# Editing an antibody Fv against the antitoxin YdaS

The target was YdaS, the antitoxin of the YdaST toxin-antitoxin system of Enterobacteriaceae, possibly just one domain of it.

Target sequence: MTLEDDKKAALKLAGHALYGERWQTELGRELGLSDGRRIRQWLSGDRNIPEGVMKDISRLLAEKKLEIERVIAGFPQIPD

Starting Fv: VH: EVQLVESGGGLVQPGGSLRLSCAASGYIIGLLPTHWVRQAPGKGLEWVARVLPIRGTTSYNQKFKGRFTLSVDNSKNTAYLQMNSLRAEDTAVYYCARASLDWWGQGTLVTVSS VL: DIQMTQSPSSLSASVGDRVTITCRSSQSLPEWILWGLLHWYQQKPGKAPKLLIYTASILMSGVPSRFSGSGSGTDFTLTISSLQPEDFATYFCSQDLNNTVTFGQGTKVEIK

The predicted pose of the binder on its target:
Amino acid sequence: MTLEDDKKAALKLAGHALYGERWQTELGRELGLSDGRRIRQWLSGDRNIPEGVMKDISRLLAEKKLEIERVIAGFPQIPD
Amino acid sequence: EVQLVESGGGLVQPGGSLRLSCAASGYIIGLLPTHWVRQAPGKGLEWVARVLPIRGTTSYNQKFKGRFTLSVDNSKNTAYLQMNSLRAEDTAVYYCARASLDWWGQGTLVTVSS
Amino acid sequence: DIQMTQSPSSLSASVGDRVTITCRSSQSLPEWILWGLLHWYQQKPGKAPKLLIYTASILMSGVPSRFSGSGSGTDFTLTISSLQPEDFATYFCSQDLNNTVTFGQGTKVEIK
Repeated sequence: MTLEDDKKAALKLAGHALYGERWQTELGRELGLSDGRRIRQWLSGDRNIPEGVMKDISRLLAEKKLEIERVIAGFPQIPD
Repeated sequence: EVQLVESGGGLVQPGGSLRLSCAASGYIIGLLPTHWVRQAPGKGLEWVARVLPIRGTTSYNQKFKGRFTLSVDNSKNTAYLQMNSLRAEDTAVYYCARASLDWWGQGTLVTVSS
Repeated sequence: DIQMTQSPSSLSASVGDRVTITCRSSQSLPEWILWGLLHWYQQKPGKAPKLLIYTASILMSGVPSRFSGSGSGTDFTLTISSLQPEDFATYFCSQDLNNTVTFGQGTKVEIK
């Protein structure tokens, strides 16, 4: 497996985890992209995914994880 | 409002057993991961074990394989660390911590000495 | 087996100094993966550790802005831009991988 294949897999998984089925549009907006073309180029391999984008993905996932943990920590007792 | 309170530490002879408790308040312990981390006097931090929420899947530092068991009792909102076959080098303050290690208890001292 | 090597083991600095602590991962994973796995803690004498920085660079709530984290390759840094008397403590890094957590050996910061 190549490093670029690993990046593509991570991008898809992160996108879905962060934004669901329409993740390309939402992630594009978060990354400051005007449309979905650049994300399609990354997924097809027409362009390599920049390391900075992969770091942004890692940060977005970490922030989401902390947010989810704060939500869960605030739950009242959960009935069985 | 969130608190984790460890208890059950004390003096024990080599080869003995202790069960540590980590009582949680302000959240439901079974919904987030729980860790045990220890610190020998004057030394650094050493991760011991983690239990994941829901199914209770556990992971252990291989150093403690077979001697320590982490469990959760949701009805008491408490995690436990069962420690068996204790050795002098297990002397440490034992902390419980939750989730991303973002909340820690105050620790309980375990002293293993003849 | 992950090893986290901190440097220095201890340092003395004056109030107002800029302090940098380094943590090196033994893992040969891509930098963007290691960033997501590395955390920093502060421990004051007699107290439990406190999470300062999550995933290399995210400051936890209530942590003063003089603390920051960054990294390049397998080397990660914690920086205190202007050391305060309350920053006297031992600092640890950690990395979680393969369902385990590994701590660095710690860096003791003494104010003087």

The site was mostly helical, running from around target K55 to the loop at Q77, with a patch near K7. Numbering is sequential along each chain. All structures and outcomes were computed, not measured. Each design was made from the best one so far, called the template, and compared with it.

## 1. Heavy-chain Y27D/L32G/R98M, light-chain Y54H

Heavy-chain Y27 lay against target A73, R98 grazed it, and L32 covered target E69, I72 and A73. Light-chain Y54 contacted target A62 and L66 and hydrogen-bonded to K65. Upon these edits, the complex was predicted to form far less readily. No reliable pose emerged, perhaps because both chains lost nonpolar surface at once.

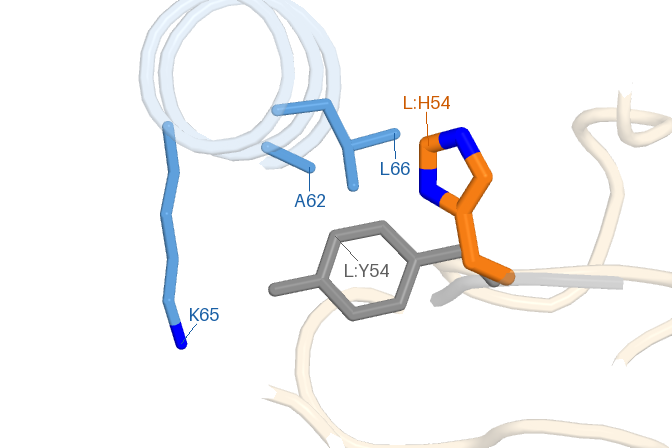
Light-chain Y54H laid onto the template's pose by target A62, K65 and L66, with the old side chain gray, the new orange and target residues blue. The close-ups each come from a single predicted structure, whose polar contacts are dashed; the text follows the consensus of the predictions, so the two can differ.

## 2. Heavy-chain I28N/L52D

I28 rested against target Q77, while L52 had no lasting target contact. Introducing the pair gave looser predicted binding. N28 only brushed Q77, and D52 stayed off the target. Either lost packing or a new charge unsettling CDR-H2 could have been responsible.

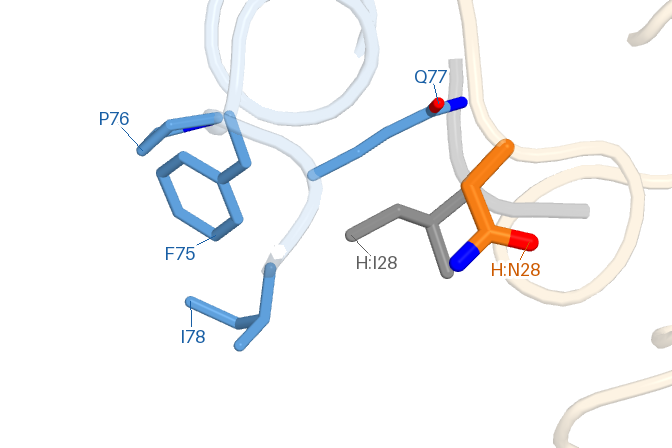
Heavy-chain I28N beside target F75, P76, Q77 and I78.

## 3. Heavy-chain L32Y/A99H, light-chain E31Y

Heavy-chain L32 covered target E69, I72 and A73, and A99 skimmed E69. Light-chain E31 made a salt bridge with target K55. This design was predicted to bind much more loosely and could not be placed reliably. Crowding by the new rings and loss of the salt bridge were both plausible causes.

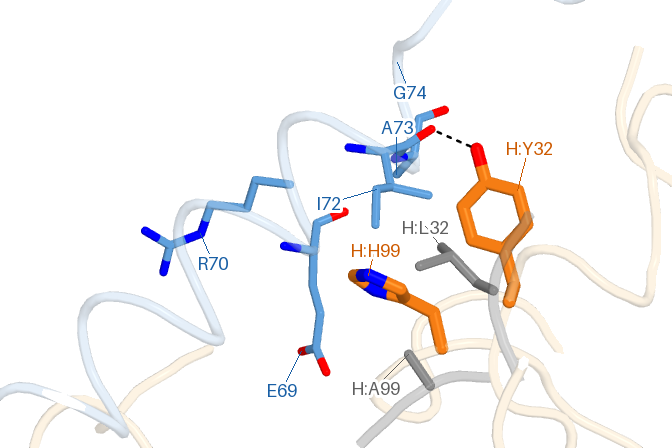
Heavy-chain L32Y/A99H with target E69, R70, I72, A73 and G74.

## 4. Heavy-chain L32H/R98K, light-chain T55K

Heavy-chain L32 sat on target E69, I72 and A73, with R98 at the edge of A73. Light-chain T55 met target A62. With these edits, predicted binding came out far weaker than the template's. The pose was uncertain, but histidine and lysine may have been too bulky or polar for the target's alanines.

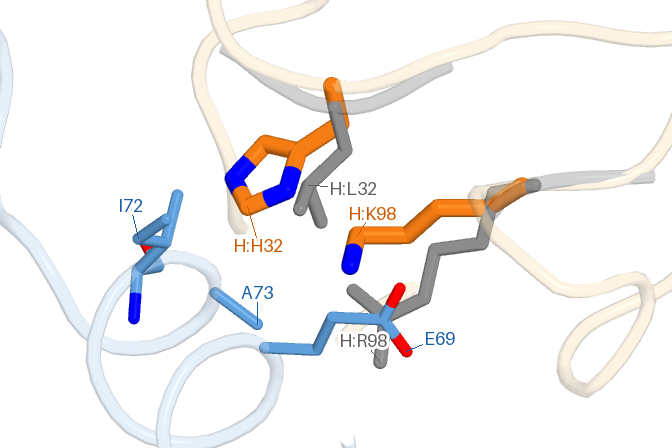
Heavy-chain L32H/R98K laid onto the template's pose by target E69, I72 and A73.

## 5. Heavy-chain I28Q/D102R, light-chain G36M

Heavy-chain I28 touched target Q77, and D102 sat near the like-charged target E69. Light-chain G36 made no regular contact. Upon these edits, the modelled complex formed more readily, and this became the template.

Heavy-chain R102 salt-bridged target E69, lay along L66 and hydrogen-bonded to its backbone, despite the nearby positive R70. Heavy-chain W103 settled against target E69 and A73, and Q28 hydrogen-bonded to the target I78 backbone. Light-chain M36 reached target S58. Turning repulsion into attraction probably helped, though no edit was isolated.

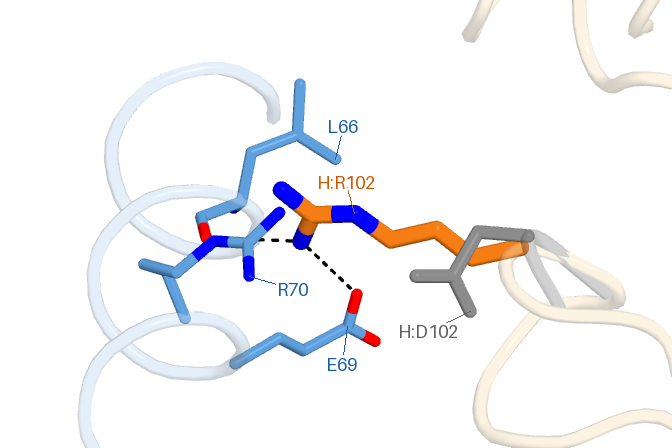
Heavy-chain D102R with target L66, E69 and R70.

## 6. Heavy-chain L32I/A99Y/S100N, light-chain I58E

Heavy-chain L32 contacted target I72 and A73, A99 met E69, and S100 grazed K65 and E69. Light-chain I58 lay over target R59 and A62. Introducing these edits gave much looser predicted binding, with no dependable pose. Tyrosine may have crowded the helix, or glutamate poorly replaced isoleucine's packing.

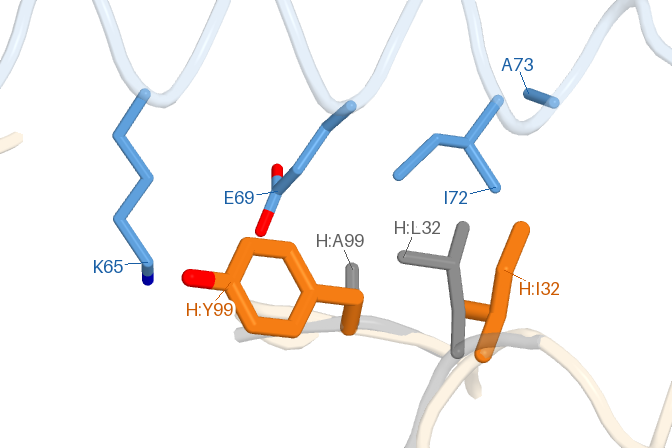
Heavy-chain L32I/A99Y laid onto the template's pose by target K65, E69, I72 and A73.

## 7. Heavy-chain S100E, light-chain P30R

Heavy-chain S100 lightly touched target K65 and E69, and light-chain P30 rested on target L3. This pair was predicted to bind far more loosely, and its pose was unresolved. Heavy-chain E100 could have repelled target E69, while removing proline could have loosened CDR-L1.

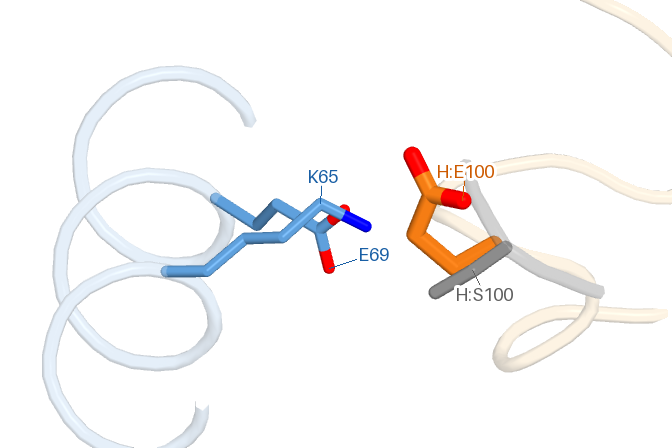
Heavy-chain S100E laid onto the template's pose by target K65 and E69.

## 8. Heavy-chain L31N/S100D, light-chain T55F

Heavy-chain L31 contacted target I72 and F75, and S100 brushed K65 and E69. Light-chain T55 met target A62. With these edits, computed binding came out much weaker.

Heavy-chain N31 hydrogen-bonded to target Q77 and the backbone of I72, A73 and F75, and light-chain F55 still met A62. Heavy-chain D100 salt-bridged target K65 but sat near E69. Heavy-chain L32, R102 and W103 all lost contacts, suggesting that the new polar bonds did not repay the disturbance.

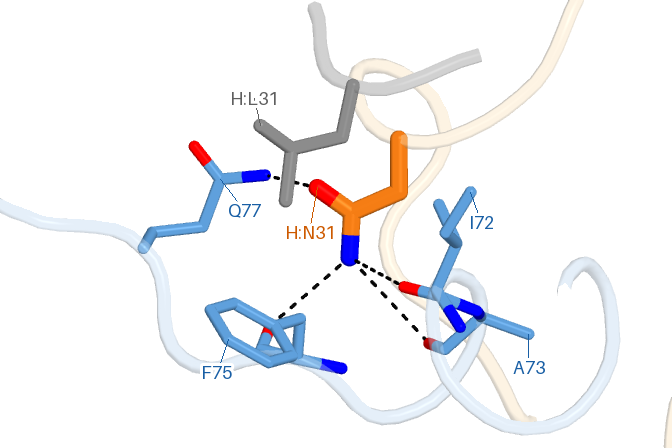
Heavy-chain L31N with target I72, A73, F75 and Q77.

## 9. Light-chain M36Y/Y54V/I58F

M36 touched target S58, Y54 engaged target A62, K65 and L66, and I58 covered target R59 and A62. Upon these edits, the complex was expected to form far less readily. No trustworthy pose was found. Valine could not supply tyrosine's hydrogen bond, and the added rings may have fitted poorly.

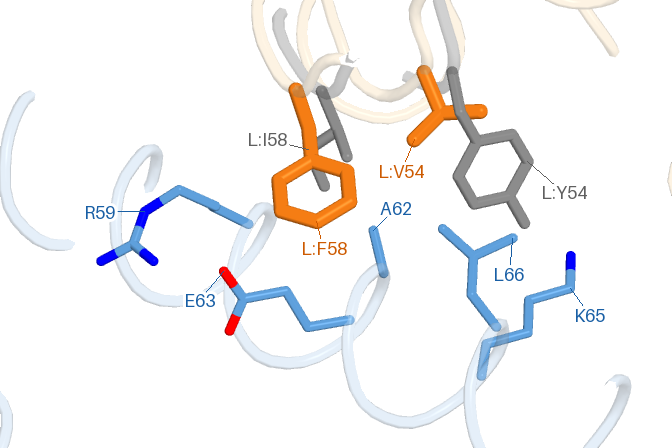
Light-chain Y54V/I58F with target R59, A62, E63, K65 and L66.

## 10. Heavy-chain T34I, light-chain W35F/M36G

Heavy-chain T34 was off the target, while light-chain W35 and M36 contacted target K55 and S58, respectively. Introducing the set gave looser predicted binding. Light-chain F35 met target K65 instead, G36 lost contact, and W32 and T55 left target A10 and A62. Heavy-chain I34 stayed clear. CDR-H1 gained contacts, apparently too little to offset the light-chain losses.

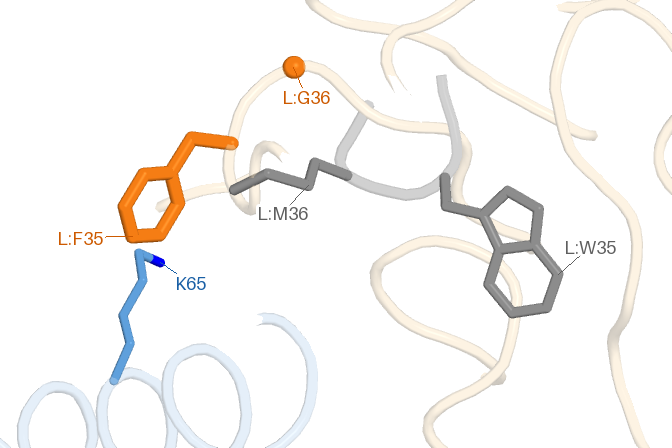
Light-chain W35F/M36G by target K65, with the old binder laid onto the new pose.

## 11. Heavy-chain A99N/R102Y

A99 touched target E69, and R102 held target L66 and salt-bridged E69. This pair was predicted to bind much more loosely. Y102 made no lasting contact, N99 only skimmed target K65 and E69, and heavy-chain W103 came off target E69 and A73. Arginine's charge and reach had likely anchored CDR-H3, though A99N may also have mattered.

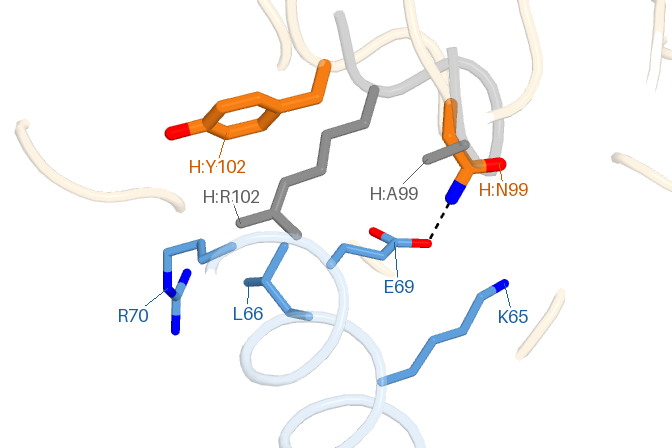
Heavy-chain A99N/R102Y with target K65, L66, E69 and R70.

## 12. Heavy-chain G26I, light-chain T55A

Heavy-chain G26 grazed target A73, F75 and Q77, and light-chain T55 rested against target A62. With these edits, predicted binding came out stronger, making this the template. Heavy-chain I26 formed a backbone-to-backbone hydrogen bond with target Q77. Light-chain A55 only brushed target A62, while M36 also reached target L61. The smaller side chain may have let the light chain settle closer.

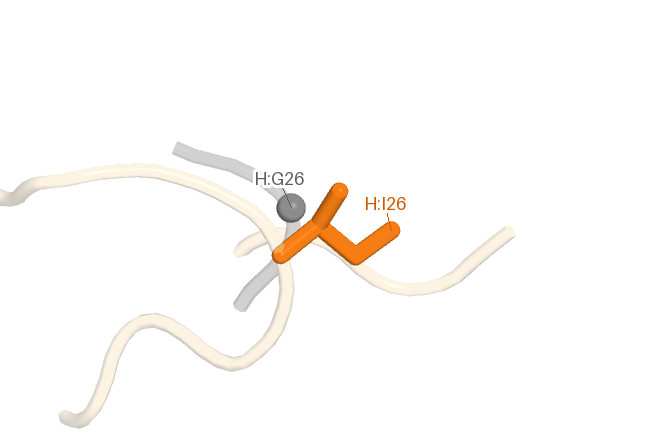
Heavy-chain G26I, with no target residue near enough to draw.

## 13. Heavy-chain Y27F/L32R, light-chain M36Q/S57L

Heavy-chain Y27 skimmed target A73 and F75 through Q77, and L32 contacted I72 and A73. Light-chain M36 met target S58 and L61, and S57 grazed R59. Upon these edits, the modelled complex formed far less readily.

Heavy-chain R32 salt-bridged target E69 and F27 met A73, while light-chain Q36 hydrogen-bonded to the target S58 backbone. However, heavy-chain I26 and R102 lost their hydrogen bonds to the target backbone. A second arginine at E69 may have disturbed R102.

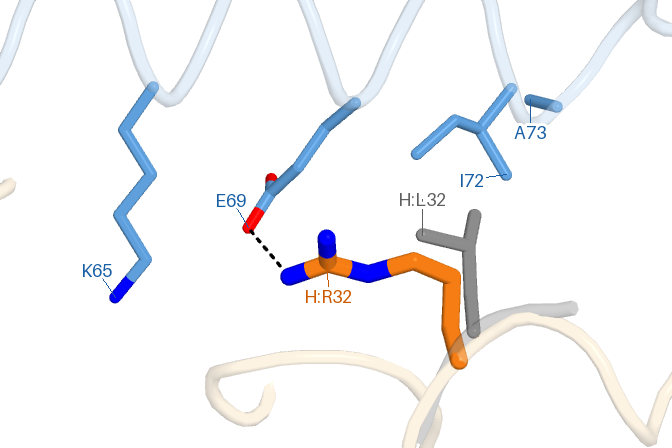
Heavy-chain L32R with target K65, E69, I72 and A73.

## 14. Heavy-chain L32I, light-chain W35D/M60G

Heavy-chain L32 covered target I72 and A73, while light-chain W35 and M60 lay against target K55 and L66, respectively. Introducing these edits gave much looser predicted binding. Light-chain D35 salt-bridged target K55, but G60 touched nothing. Heavy-chain I32 kept only target I72, and contacts with target F75 and Q77 fell away. Lost packing probably outweighed the new charge pair.

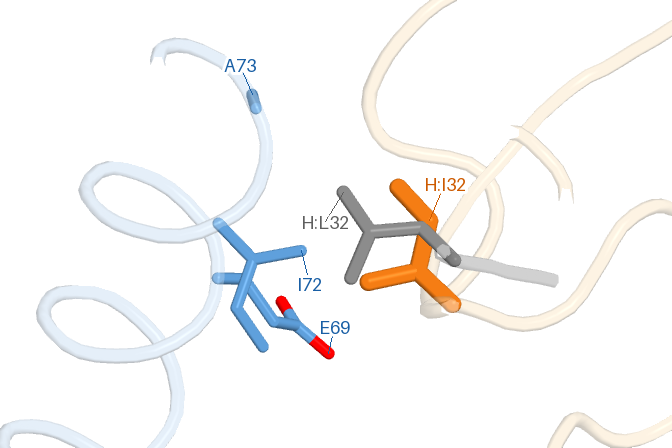
Heavy-chain L32I with target E69, I72 and A73.

## 15. Heavy-chain Q28N, light-chain W35M/L97Y/T100V

Heavy-chain Q28 brushed target F75 through I78. Light-chain W35 contacted target K55, while L97 and T100 were off the target. This design was predicted to bind more tightly and became the template.

Flexible light-chain M35 reached both target K55 and S58, possibly a better fit. Heavy-chain N28 stayed marginal, and light-chain Y97 and V100 made no steady contact. The heavy-chain I26 hydrogen bond and the light-chain M36 contact with target L61 disappeared, so contacts explained the gain only partly.

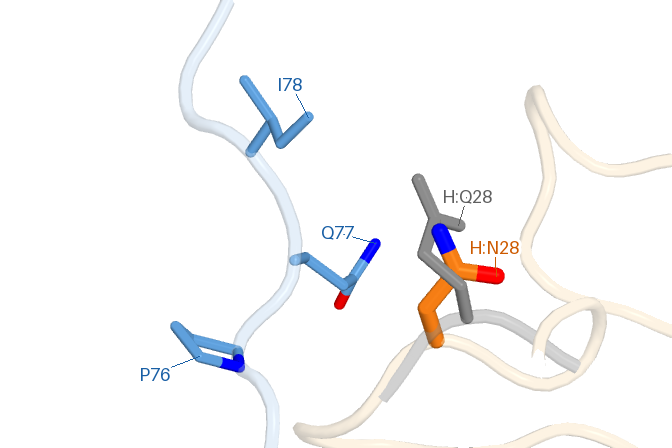
Heavy-chain Q28N with target P76, Q77 and I78.

## 16. Heavy-chain L31S/L32V, light-chain M36L

Heavy-chain L31 touched target F75, and L32 covered I72 and A73. Light-chain M36 met target S58. With these edits, predicted binding came out about equal to the template's, which was retained. Heavy-chain V32 and light-chain L36 preserved the old contacts, and heavy-chain S31 hydrogen-bonded to the target I72 backbone. Keeping the nonpolar packing, with some added backbone bonds, plausibly made this an even trade.

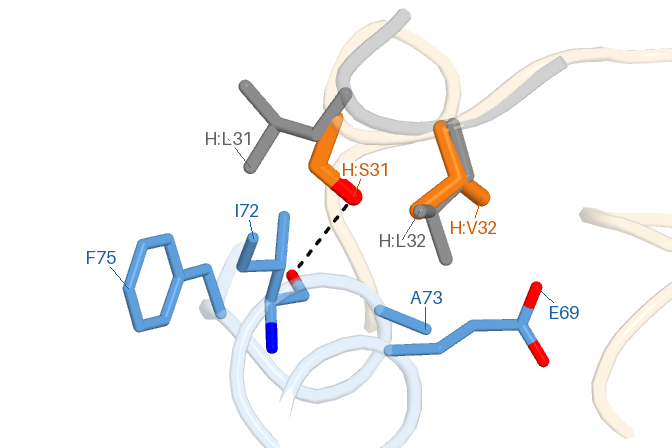
Heavy-chain L31S/L32V with target E69, I72, A73 and F75.

## 17. Heavy-chain I54V, light-chain A55T

Heavy-chain I54 had no lasting contact, and light-chain A55 just grazed target A62. Upon these edits, the complex was predicted to form less readily. Heavy-chain V54 stayed clear, light-chain T55 pressed against target A62, and heavy-chain I26 regained its bond to target Q77. Those contacts did not explain the decline, though design 12 also hinted that alanine suited light-chain 55.

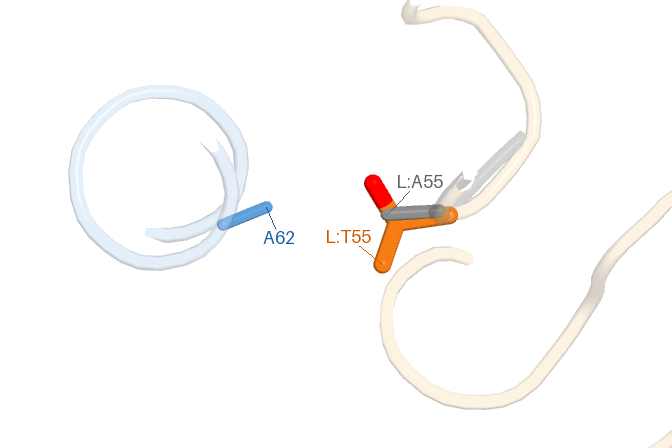
Light-chain A55T beside target A62.

## What the target wants

Design 15 was best overall, with a confident pose and far better predicted binding than the start. It carried heavy-chain G26I/I28N/D102R and light-chain W35M/G36M/T55A/L97Y/T100V.

Final Fv: VH: EVQLVESGGGLVQPGGSLRLSCAASIYNIGLLPTHWVRQAPGKGLEWVARVLPIRGTTSYNQKFKGRFTLSVDNSKNTAYLQMNSLRAEDTAVYYCARASLRWWGQGTLVTVSS VL: DIQMTQSPSSLSASVGDRVTITCRSSQSLPEWILMMLLHWYQQKPGKAPKLLIYAASILMSGVPSRFSGSGSGTDFTLTISSLQPEDFATYFCSQDYNNVVTFGQGTKVEIK

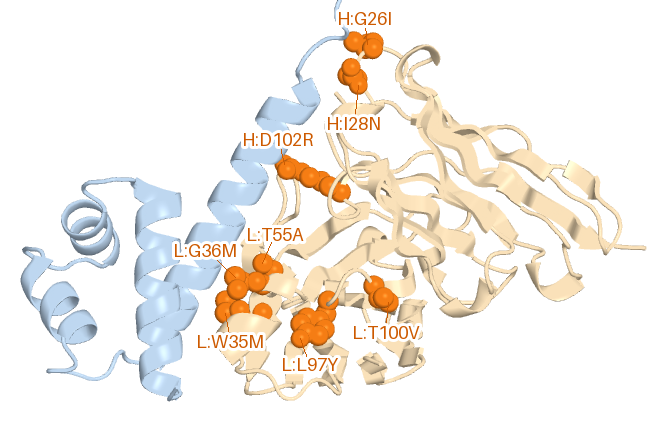
The final complex, target pale blue and binder pale orange, with side chains differing from the start as orange spheres.

On the heavy chain, the predictions favored arginine at 102 and a small serine at 100, both bonding to target E69, with W103 alongside. Position 32 suited leucine or valine over target I72 and A73, although both designs with isoleucine fared badly. Y27, L31 and framework N77 covered the stretch from target A73 to Q77.

On the light chain, they favored keeping E31 paired with target K55, and W32 against target K7, A10, M54 and K55. Methionine at 35 and methionine or leucine at 36 suited target S58. Y54, I58 and M60 covered the helix from target R59 to L66, with a small residue preferred at 55.

Since edits came in groups, single-position lessons remain inferences. The predictions argued against acids near target E69, rings or charges at heavy-chain 32, and giving up established packing for a new salt bridge.